Antibody variants against ribosomal protein eL18

The target is large ribosomal subunit protein eL18 from Methanosarcina acetivorans: MGKKSLVKLTRKTNPRIVSLILTLKERANGDSAPIWKDIAKRLEAPSRNYAAVNISKINRHTAEDDVLLIPGKVLGAGLLDHPVTIAALTFSDSAFEKITEAGGKCLSLEEIMEANPKGSGIRIFR

The starting antibody Fv, numbered sequentially along its heavy (H:) and light (L:) chains: VH: EVQLVQSGAEVKKPGSSVKVSCKASGGSFINSSISWVRQAPGQGLEWMGGILVILGDTNYAQKFQGRVTITADESTSTAYMELSSLRSEDTAVYYCARRVRIDNKLDVSWGQGTLVTVSS VL: NFMLTQPHSVSESPGKTVTISCTRSSGRINSKRLYWYQQRPGSAPTTVIYRASPLHSGVPDRFSGSIDSSSNSASLTISGLKTEDEADYYCQSADKKLRVQVFGGGTKLTVL

Predicted structure:
């Protein structure tokens, strides 16, 4: 872990985010999976810079059974008319309900790392 | 070119199991959704279950829950369907079908089918 | 769960137009999860239409698909009917929450 990355990490107050960043970096090296390093780098930034993606955007750019990773929050505006599996940092209550009602799944970033450790085929969506 | 090639016909006794393979080529296997569909003689198409390869996430029709297992092997780009406790009414042609996005279009391709005959 | 109801058979002369319906018994029909397949005798199915109206690669444009929300049904229309169109046709959709796939009972198209 570089000096700049360590400084950014010590400025985070959310212990879940700190633990997640460390896990992502460990997984990236252990599984030769650069996607997790990219996600870790995004989460080291101030939280105001995290992705914020509405259901409507997901609906427009995805098809049935797509799997997405959103390094940030999923917001509930719009409609979702097909199942998508979405891994994200957080989901609004409305987004969670709309995704599950459409037959999709909501995953944590930890959960998608466990299910697909190499990160193969995962599309980062921002 | 997207293609699905299935294993050959099988004759099985009641109570045994069968495992049918489905090798995919063309497009991204990891980004594929693979379904298994059967057709008994003179009958329509019946969905058995499917797998979302990227997560290994399976979904089965209630009728087959507990008897069917669907798996995928990324290293060989091959999906498998295993049906246990075979009965005579399981005699059918078994198809795999693959759904994958190619260049923002959806490709939905079918294997050639595998005849499984269950007879005593 | 729901059912997809198709007519058992339809027939029409070469050059004419035929329409095959697919009516969903419960829940709203969803164009993003509505597919049509053709199965010629002795052959594996092939895909005609995905997501209700786009044609699958290699399918002639005399095939078309549509949704009628008021009757909760989909339609496959074949114009300029040819003898090679004689086949069984199946619609397919999925339960929104359970992702269980459902096929219609199939429609035998006879070209006289």
């Amino acid at each position: 872990m570089g000096k700049k990355s360590l400084v950014k990490l010590t400025r985070k107050t959310n212990p879940r985010i700190v633990s997640l960043i460390l896990t992502l970096k460990e997984r990236a090296n252990g599984d030769s999976a650069p996607i997790w390093k990219d996600i870790a780098k995004r989460l080291e930034a101030p939280s105001r810079n995290y992705a914020a993606v509405n259901i409507s955007k997901i609906n427009r750019h995805t098809a049935e059974d797509d799997v997405l990773l959103i390094p940030g929050k999923v917001l509930g505006a719009g409609l979702l008319d097909h199942p998508v599996t979405i891994a994200a940092l957080t989901f609004s209550d409305s987004a969670f309900e709309k995704i599950t009602e459409a037959g999709g799944k909501c995953l944590s970033l930890e959960e998608i790392m466990e299910a697909n450790p190499k990160g193969s085929g995962i599309r980062i969506f921002r | 070119e997207v293609q699905l090639v299935q294993s050959g016909a099988e004759v099985k006794k009641p109570g045994s199991s069968v495992k049918v393979s489905c090798k995919a080529s063309g497009g991204s296997f990891i980004n594929s959704s693979i379904s298994w569909v059967r057709q008994a003689p003179g009958q329509g198409l019946e969905w058995m279950g499917g797998i979302l390869v990227i997560l290994g996430d399976t979904n089965y029709a209630q009728k087959f829950q507990g008897r069917v297992t669907i798996t995928a092997d990324e290293s060989t780009s091959t999906a498998y369907m295993e049906l246990s406790s075979l009965r005579s009414e399981d005699t059918a042609v078994y198809y795999c079908a693959r759904r994958v996005r190619i260049d923002n279009k959806l490709d939905v391709s079918w294997g050639q089918g595998t005849l499984v005959t269950v007879s005593s | 769960n729901f059912m997809l109801t198709q007519p058992h058979s339809v027939s029409e002369s070469p050059g004419k137009t035929v329409t095959i319906s697919c009516t969903r018994s419960s829940g709203r029909i969803n164009s993003k999860r509505l597919y049509w397949y053709q199965q010629r005798p002795g052959s594996a199915p092939t895909t005609v239409i995905y997501r209700a109206s786009p044609l699958h690669s290699g399918v002639p444009d005399r095939f078309s698909g549509s949704i009628d929300s008021s009757s909760n049904s989909a339609s496959l229309t074949i114009s300029g009917l040819k003898t090679e169109d004689e086949a069984d046709y199946y619609c397919q959709s999925a339960d929104k929450k359970l992702r269980v796939q459902v096929f219609g009972g199939g429609t035998k198209l006879t070209v006289l």

All structures and outcomes here are computed predictions, and none has been confirmed by experiment.

What do H:N31H and L:K97Q do to the starting design? Computed binding holds level. In CDR-H1, the histidine hydrogen-bonds to the backbone of target G121, where asparagine only packed. In CDR-L3, glutamine rests on target E101 as lysine did. The start remains the current lead.

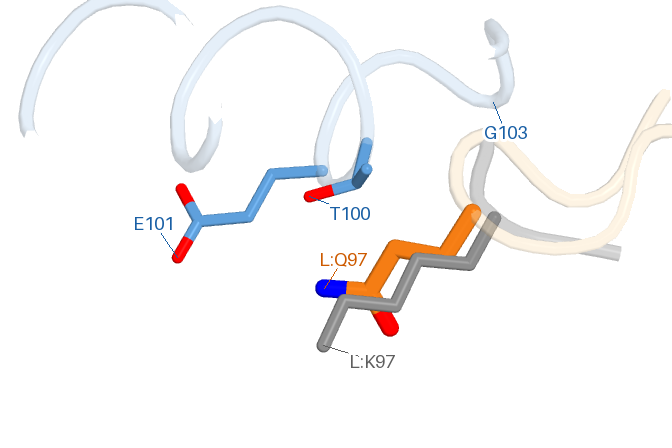
L:K97Q near target T100, E101 and G103, with the old side chain gray, the new one orange and the target blue. In every panel, a dashed line is a polar contact in that particular model; the text counts only contacts that most of the models share.

How do H:I54Y and H:L55V fare in CDR-H2? They probably weaken predicted binding and are set aside. Tyrosine reaches target I112 and A115 and hydrogen-bonds to N116, but the shorter valine leaves V67 and only grazes T85 and L107. Lost packing at H:55 may outweigh the ring's new contacts.

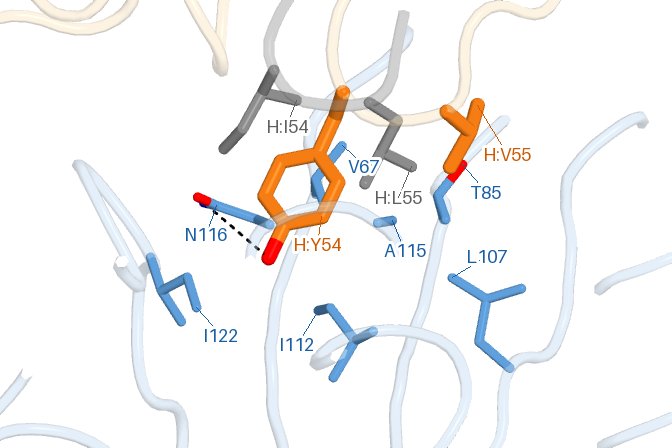
H:I54Y and H:L55V among target V67, T85, I112, A115 and N116.

What follows from H:S33N, L:N30K and L:K32N? This variant probably comes out behind in the prediction, so the lead stands. H:N33 keeps a hydrogen bond to target D65. In CDR-L1, however, L:K30 loses a hydrogen bond to the backbone of target D81, and neutral L:N32 gives up the salt bridge to its side chain. The pose also shifts, making the cause hard to place.

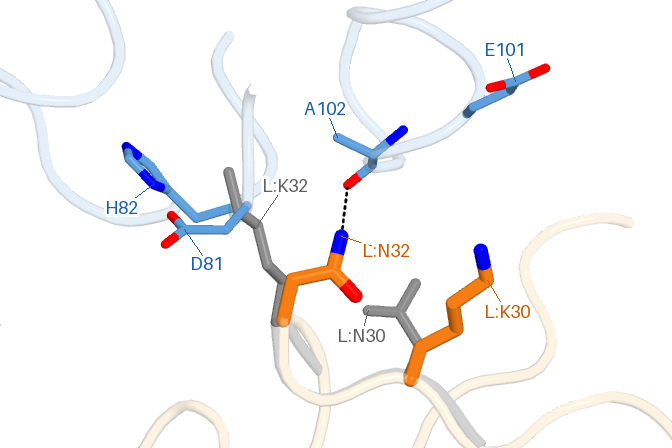
L:K32N and L:N30K near target D81, H82 and A102, with the old binder laid onto the new pose.

Does pairing H:L55I with L:P54E matter? Computed binding goes up, and this variant becomes the current lead. Isoleucine, which branches closer to the backbone, keeps target T85 and trades V67 for A115. L:54, in CDR-L2, has no lasting target contact before or after. A better hydrophobic fit at H:55 is plausible, though neither mutation is tested alone.

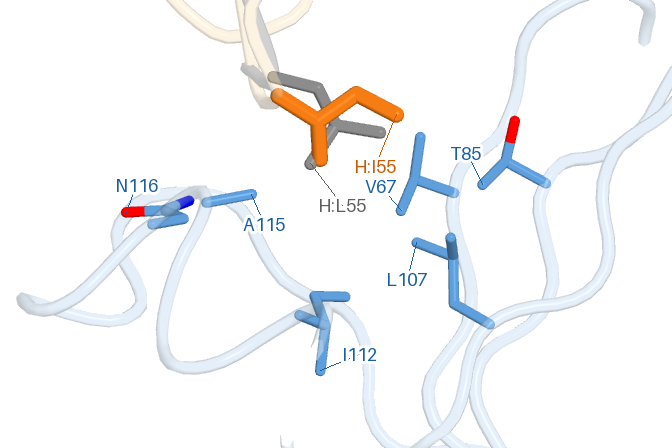
H:L55I beside target V67, T85, I112 and A115.

What about H:I54Q with L:R99Y? The prediction is about the same, and neither is kept. Glutamine still lies against target V67 and I122 and hydrogen-bonds to the G121 backbone. In CDR-L3, tyrosine replaces a salt bridge to target D65 with a hydrogen bond and packing on E64 and D65, perhaps an even exchange.

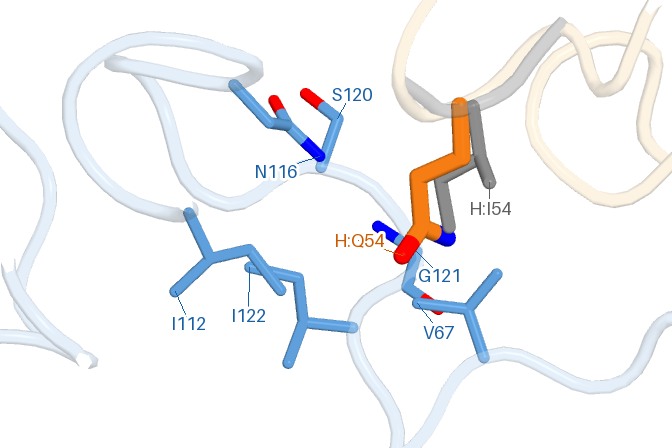
H:I54Q beside target V67, G121 and I122.

How does the lead respond to H:I54V and L:R33L? The pair is predicted to strengthen binding, and both carry forward. The smaller valine lets go of target I122 but retains V67 and G121, while neighboring H:I55 reaches I112. In CDR-L1, leucine keeps arginine's contacts with target E64 and P83 and adds H82. Compact nonpolar side chains may settle better here, although their separate shares are unknown.

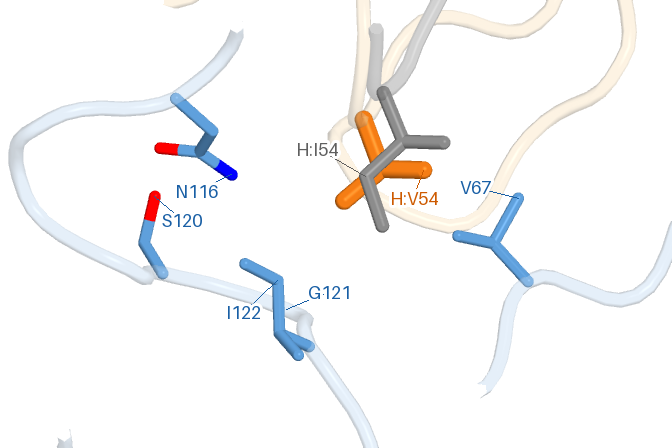
H:I54V beside target V67, N116, G121 and I122.

What happens with L:N30Y, L:K32Y and L:R99Q together? Computed binding goes down, and all three are dropped. The tyrosines give up the hydrogen bond and salt bridge to target D81, though L:Y32 lies against D81 and H82. Glutamine keeps a hydrogen bond to the target G103 backbone but loses the one to G104. These polar losses may add up.

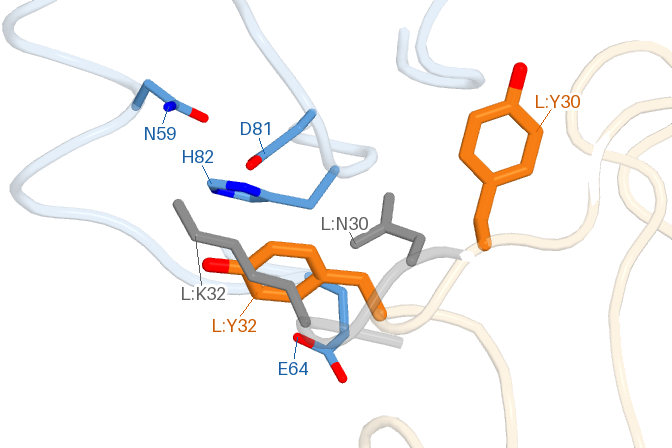
L:K32Y and L:N30Y near target N59, E64, D81 and H82.

Do H:V54T and L:K32E move the prediction? Hardly at all, so the lead stays. Threonine, shaped much like valine, preserves the contacts with target V67, N116 and G121. Glutamate turns the salt bridge with target D81 into a meeting of like charges, and the contacts do not explain why this shows no cost.

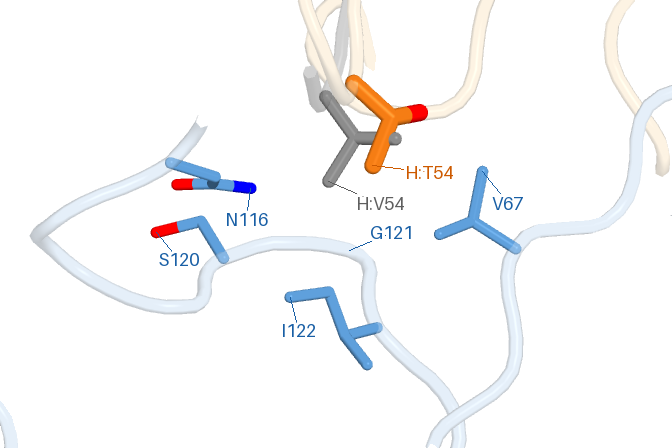
H:V54T beside target V67, N116 and G121.

What if L:K32E comes with H:R99K instead? Computed binding is again unchanged, as is the lead. In CDR-H3, lysine bridges to target E64 and D65 just as arginine did, suggesting that either positive side chain suits this acidic loop. With glutamate again tolerated beside target D81, that salt bridge looks dispensable.

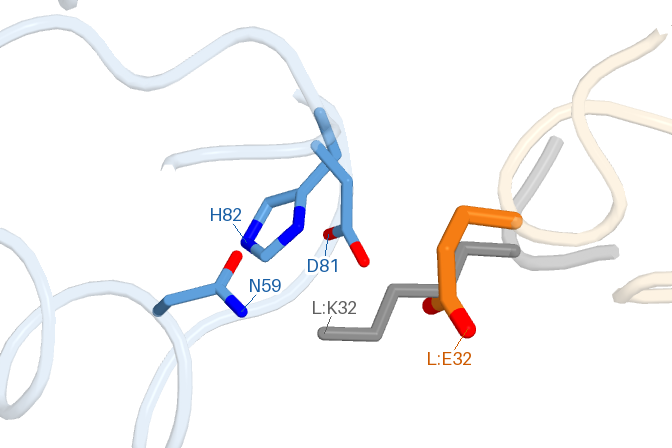
L:K32E near target N59, D81 and H82.

Where do H:S33R, H:L52K and L:K96V leave the design? They finish level in the prediction and are not adopted. Arginine forms a salt bridge with target D65, which serine only brushed, and lysine hydrogen-bonds to the D65 backbone. Valine adds target G103 to its A102 contact. Losses elsewhere, including H:I55 against target A115, may offset these gains.

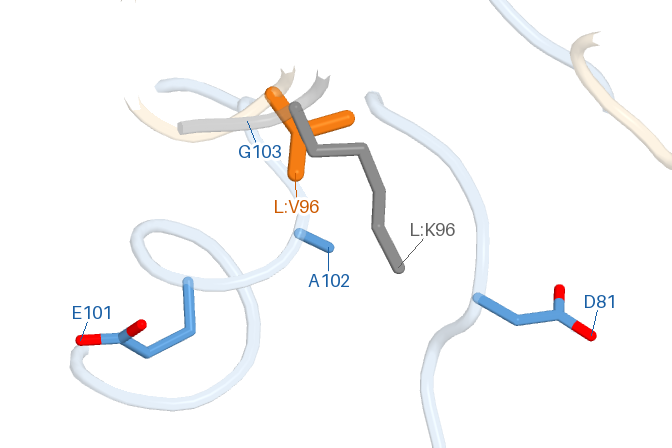
L:K96V near target E101, A102 and G103.

What is the effect of H:V53T with L:K32Y? Computed binding goes down sharply, and the variant is discarded. Tyrosine loses the salt bridge to target D81 while reaching H82 and hydrogen-bonding to E64. H:53 makes no consistent target contact either way, yet nearby heavy-chain contacts with target G121 and I112 disappear. A polar threonine might unsettle CDR-H2, but the contacts do not establish why the fall is so large.

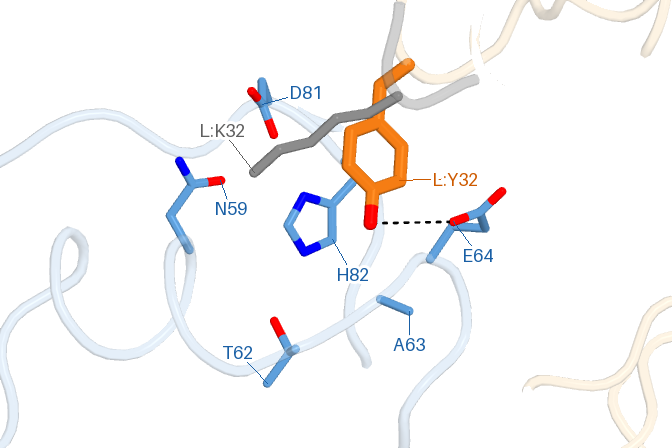
L:K32Y among target N59, E64, D81 and H82.

How do L:N30S, L:A94F and L:Q101W compare with the current lead? They come out ahead in the prediction and make the new lead. In CDR-L3, alanine and glutamine only skimmed target E64, whereas phenylalanine now rests on P83 and tryptophan on E64. Serine loses the hydrogen bond to the target D81 backbone. The rings plausibly fill spare space at the interface, though the gain belongs to all three mutations together.

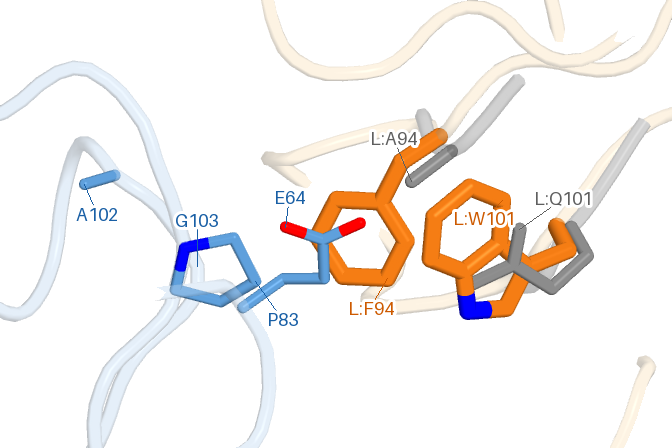
L:A94F and L:Q101W near target E64, P83, A102 and G103.

What comes of H:S33R with L:K32W? Predicted binding stays much the same, so neither is retained. Arginine swaps a hydrogen bond to target D65 for a salt bridge. Tryptophan makes the opposite swap at target D81 and spreads onto A63 and E64. A large ring can apparently fit at L:32, so bulk alone is unlikely to explain the L:K32Y variants.

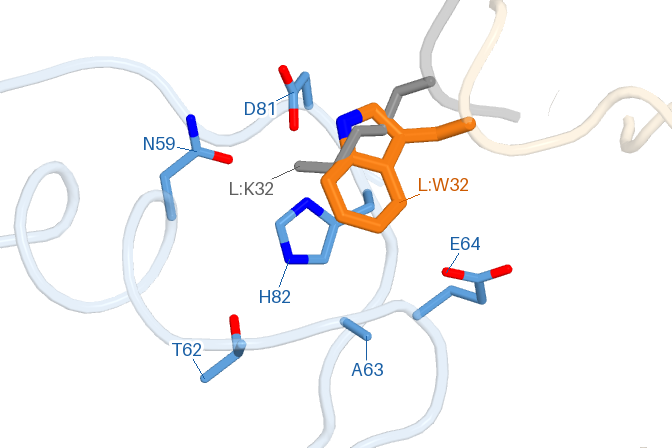
L:K32W among target A63, E64, D81 and H82.

And L:K32D with L:K96P? This pair is predicted to weaken binding and is left behind. Aspartate keeps a hydrogen bond to target H82 but puts negative charge beside D81, while proline still touches A102. Because glutamate was tolerated at L:32 in an earlier lead, repulsion is an incomplete explanation. Aspartate's shorter reach or proline's constraint on CDR-L3 may contribute.

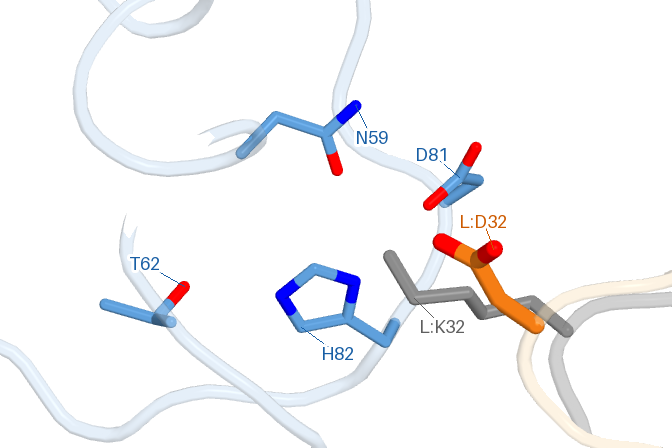
L:K32D near target N59, T62, D81 and H82.

Do H:I30T and H:D57Q make a difference? Computed binding barely moves, and the lead holds. The smaller threonine loosens contact with target G121. Glutamine loses the salt bridge to target K105 but stays against it and hydrogen-bonds to T85, which may compensate.

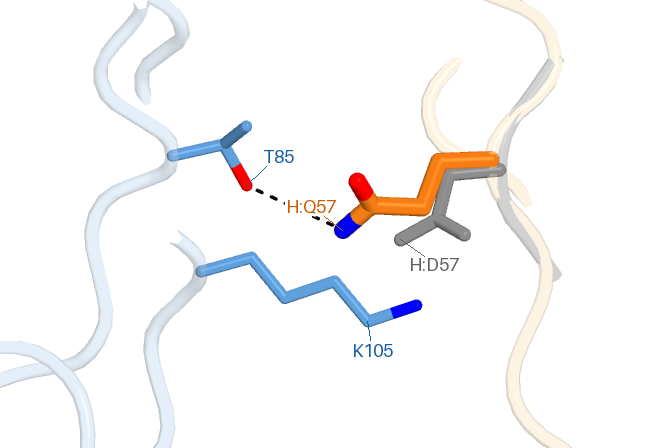
H:D57Q beside target T85 and K105.

How does H:S33Y with L:K96N turn out? It ties with the current lead in the prediction and is not taken up. Tyrosine touches target D65 without serine's hydrogen bond, and asparagine sits on A102 as lysine did. Neither position seems to demand one particular side chain.

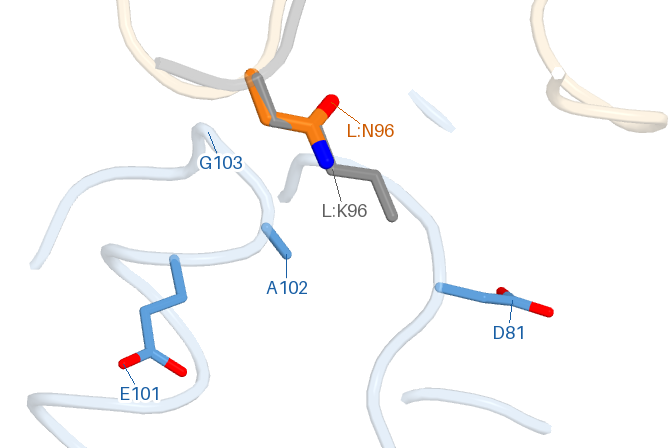
L:K96N near target E101, A102 and G103.

The best design overall carries H:I54V, H:L55I, L:N30S, L:R33L, L:P54E, L:A94F and L:Q101W. It comes out far ahead of the start in the prediction, with a confidently modelled interface.

Its sequence: VH: EVQLVQSGAEVKKPGSSVKVSCKASGGSFINSSISWVRQAPGQGLEWMGGILVVIGDTNYAQKFQGRVTITADESTSTAYMELSSLRSEDTAVYYCARRVRIDNKLDVSWGQGTLVTVSS VL: NFMLTQPHSVSESPGKTVTISCTRSSGRISSKLLYWYQQRPGSAPTTVIYRASELHSGVPDRFSGSIDSSSNSASLTISGLKTEDEADYYCQSFDKKLRVWVFGGGTKLTVL

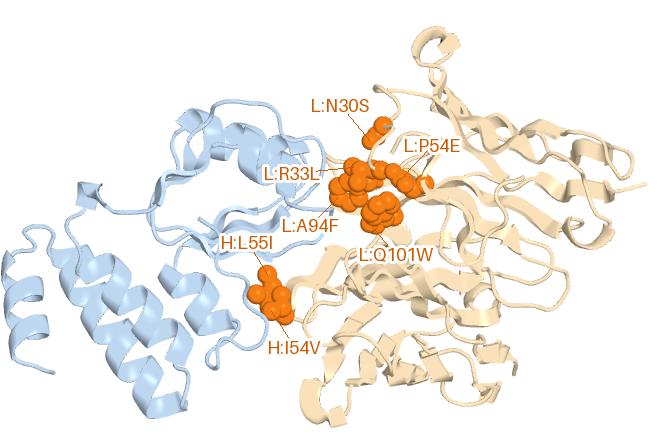
The whole final complex, with the target pale blue, the binder pale orange and side chains that differ from the start as orange spheres.

For this target, the predictions favor two areas of packing with polar contacts around them. Compact, branched H:V54 and H:I55 cover target V67, I112, A115, G121 and I122, and threonine or glutamine also appears acceptable at H:54. Nonpolar L:L33 and aromatic L:F94 and L:W101 together cover target E64, H82 and P83. Positive side chains at H:99 and H:101 suit the target's acidic loop from E64 to D66.

The salt bridges from L:K32 to target D81 and from H:D57 to target K105 seem replaceable, and adding one at H:33 brings no evident gain. The predictions argue against tyrosine at L:32 combined with H:V53T or with L:N30Y and L:R99Q, and against L:K32D with L:K96P. Less firmly, they disfavor a bulky H:54 beside a shortened H:55, and the combination of H:S33N, L:N30K and L:K32N. Since every variant changes several residues, these cautions apply to the combinations rather than to any single mutation.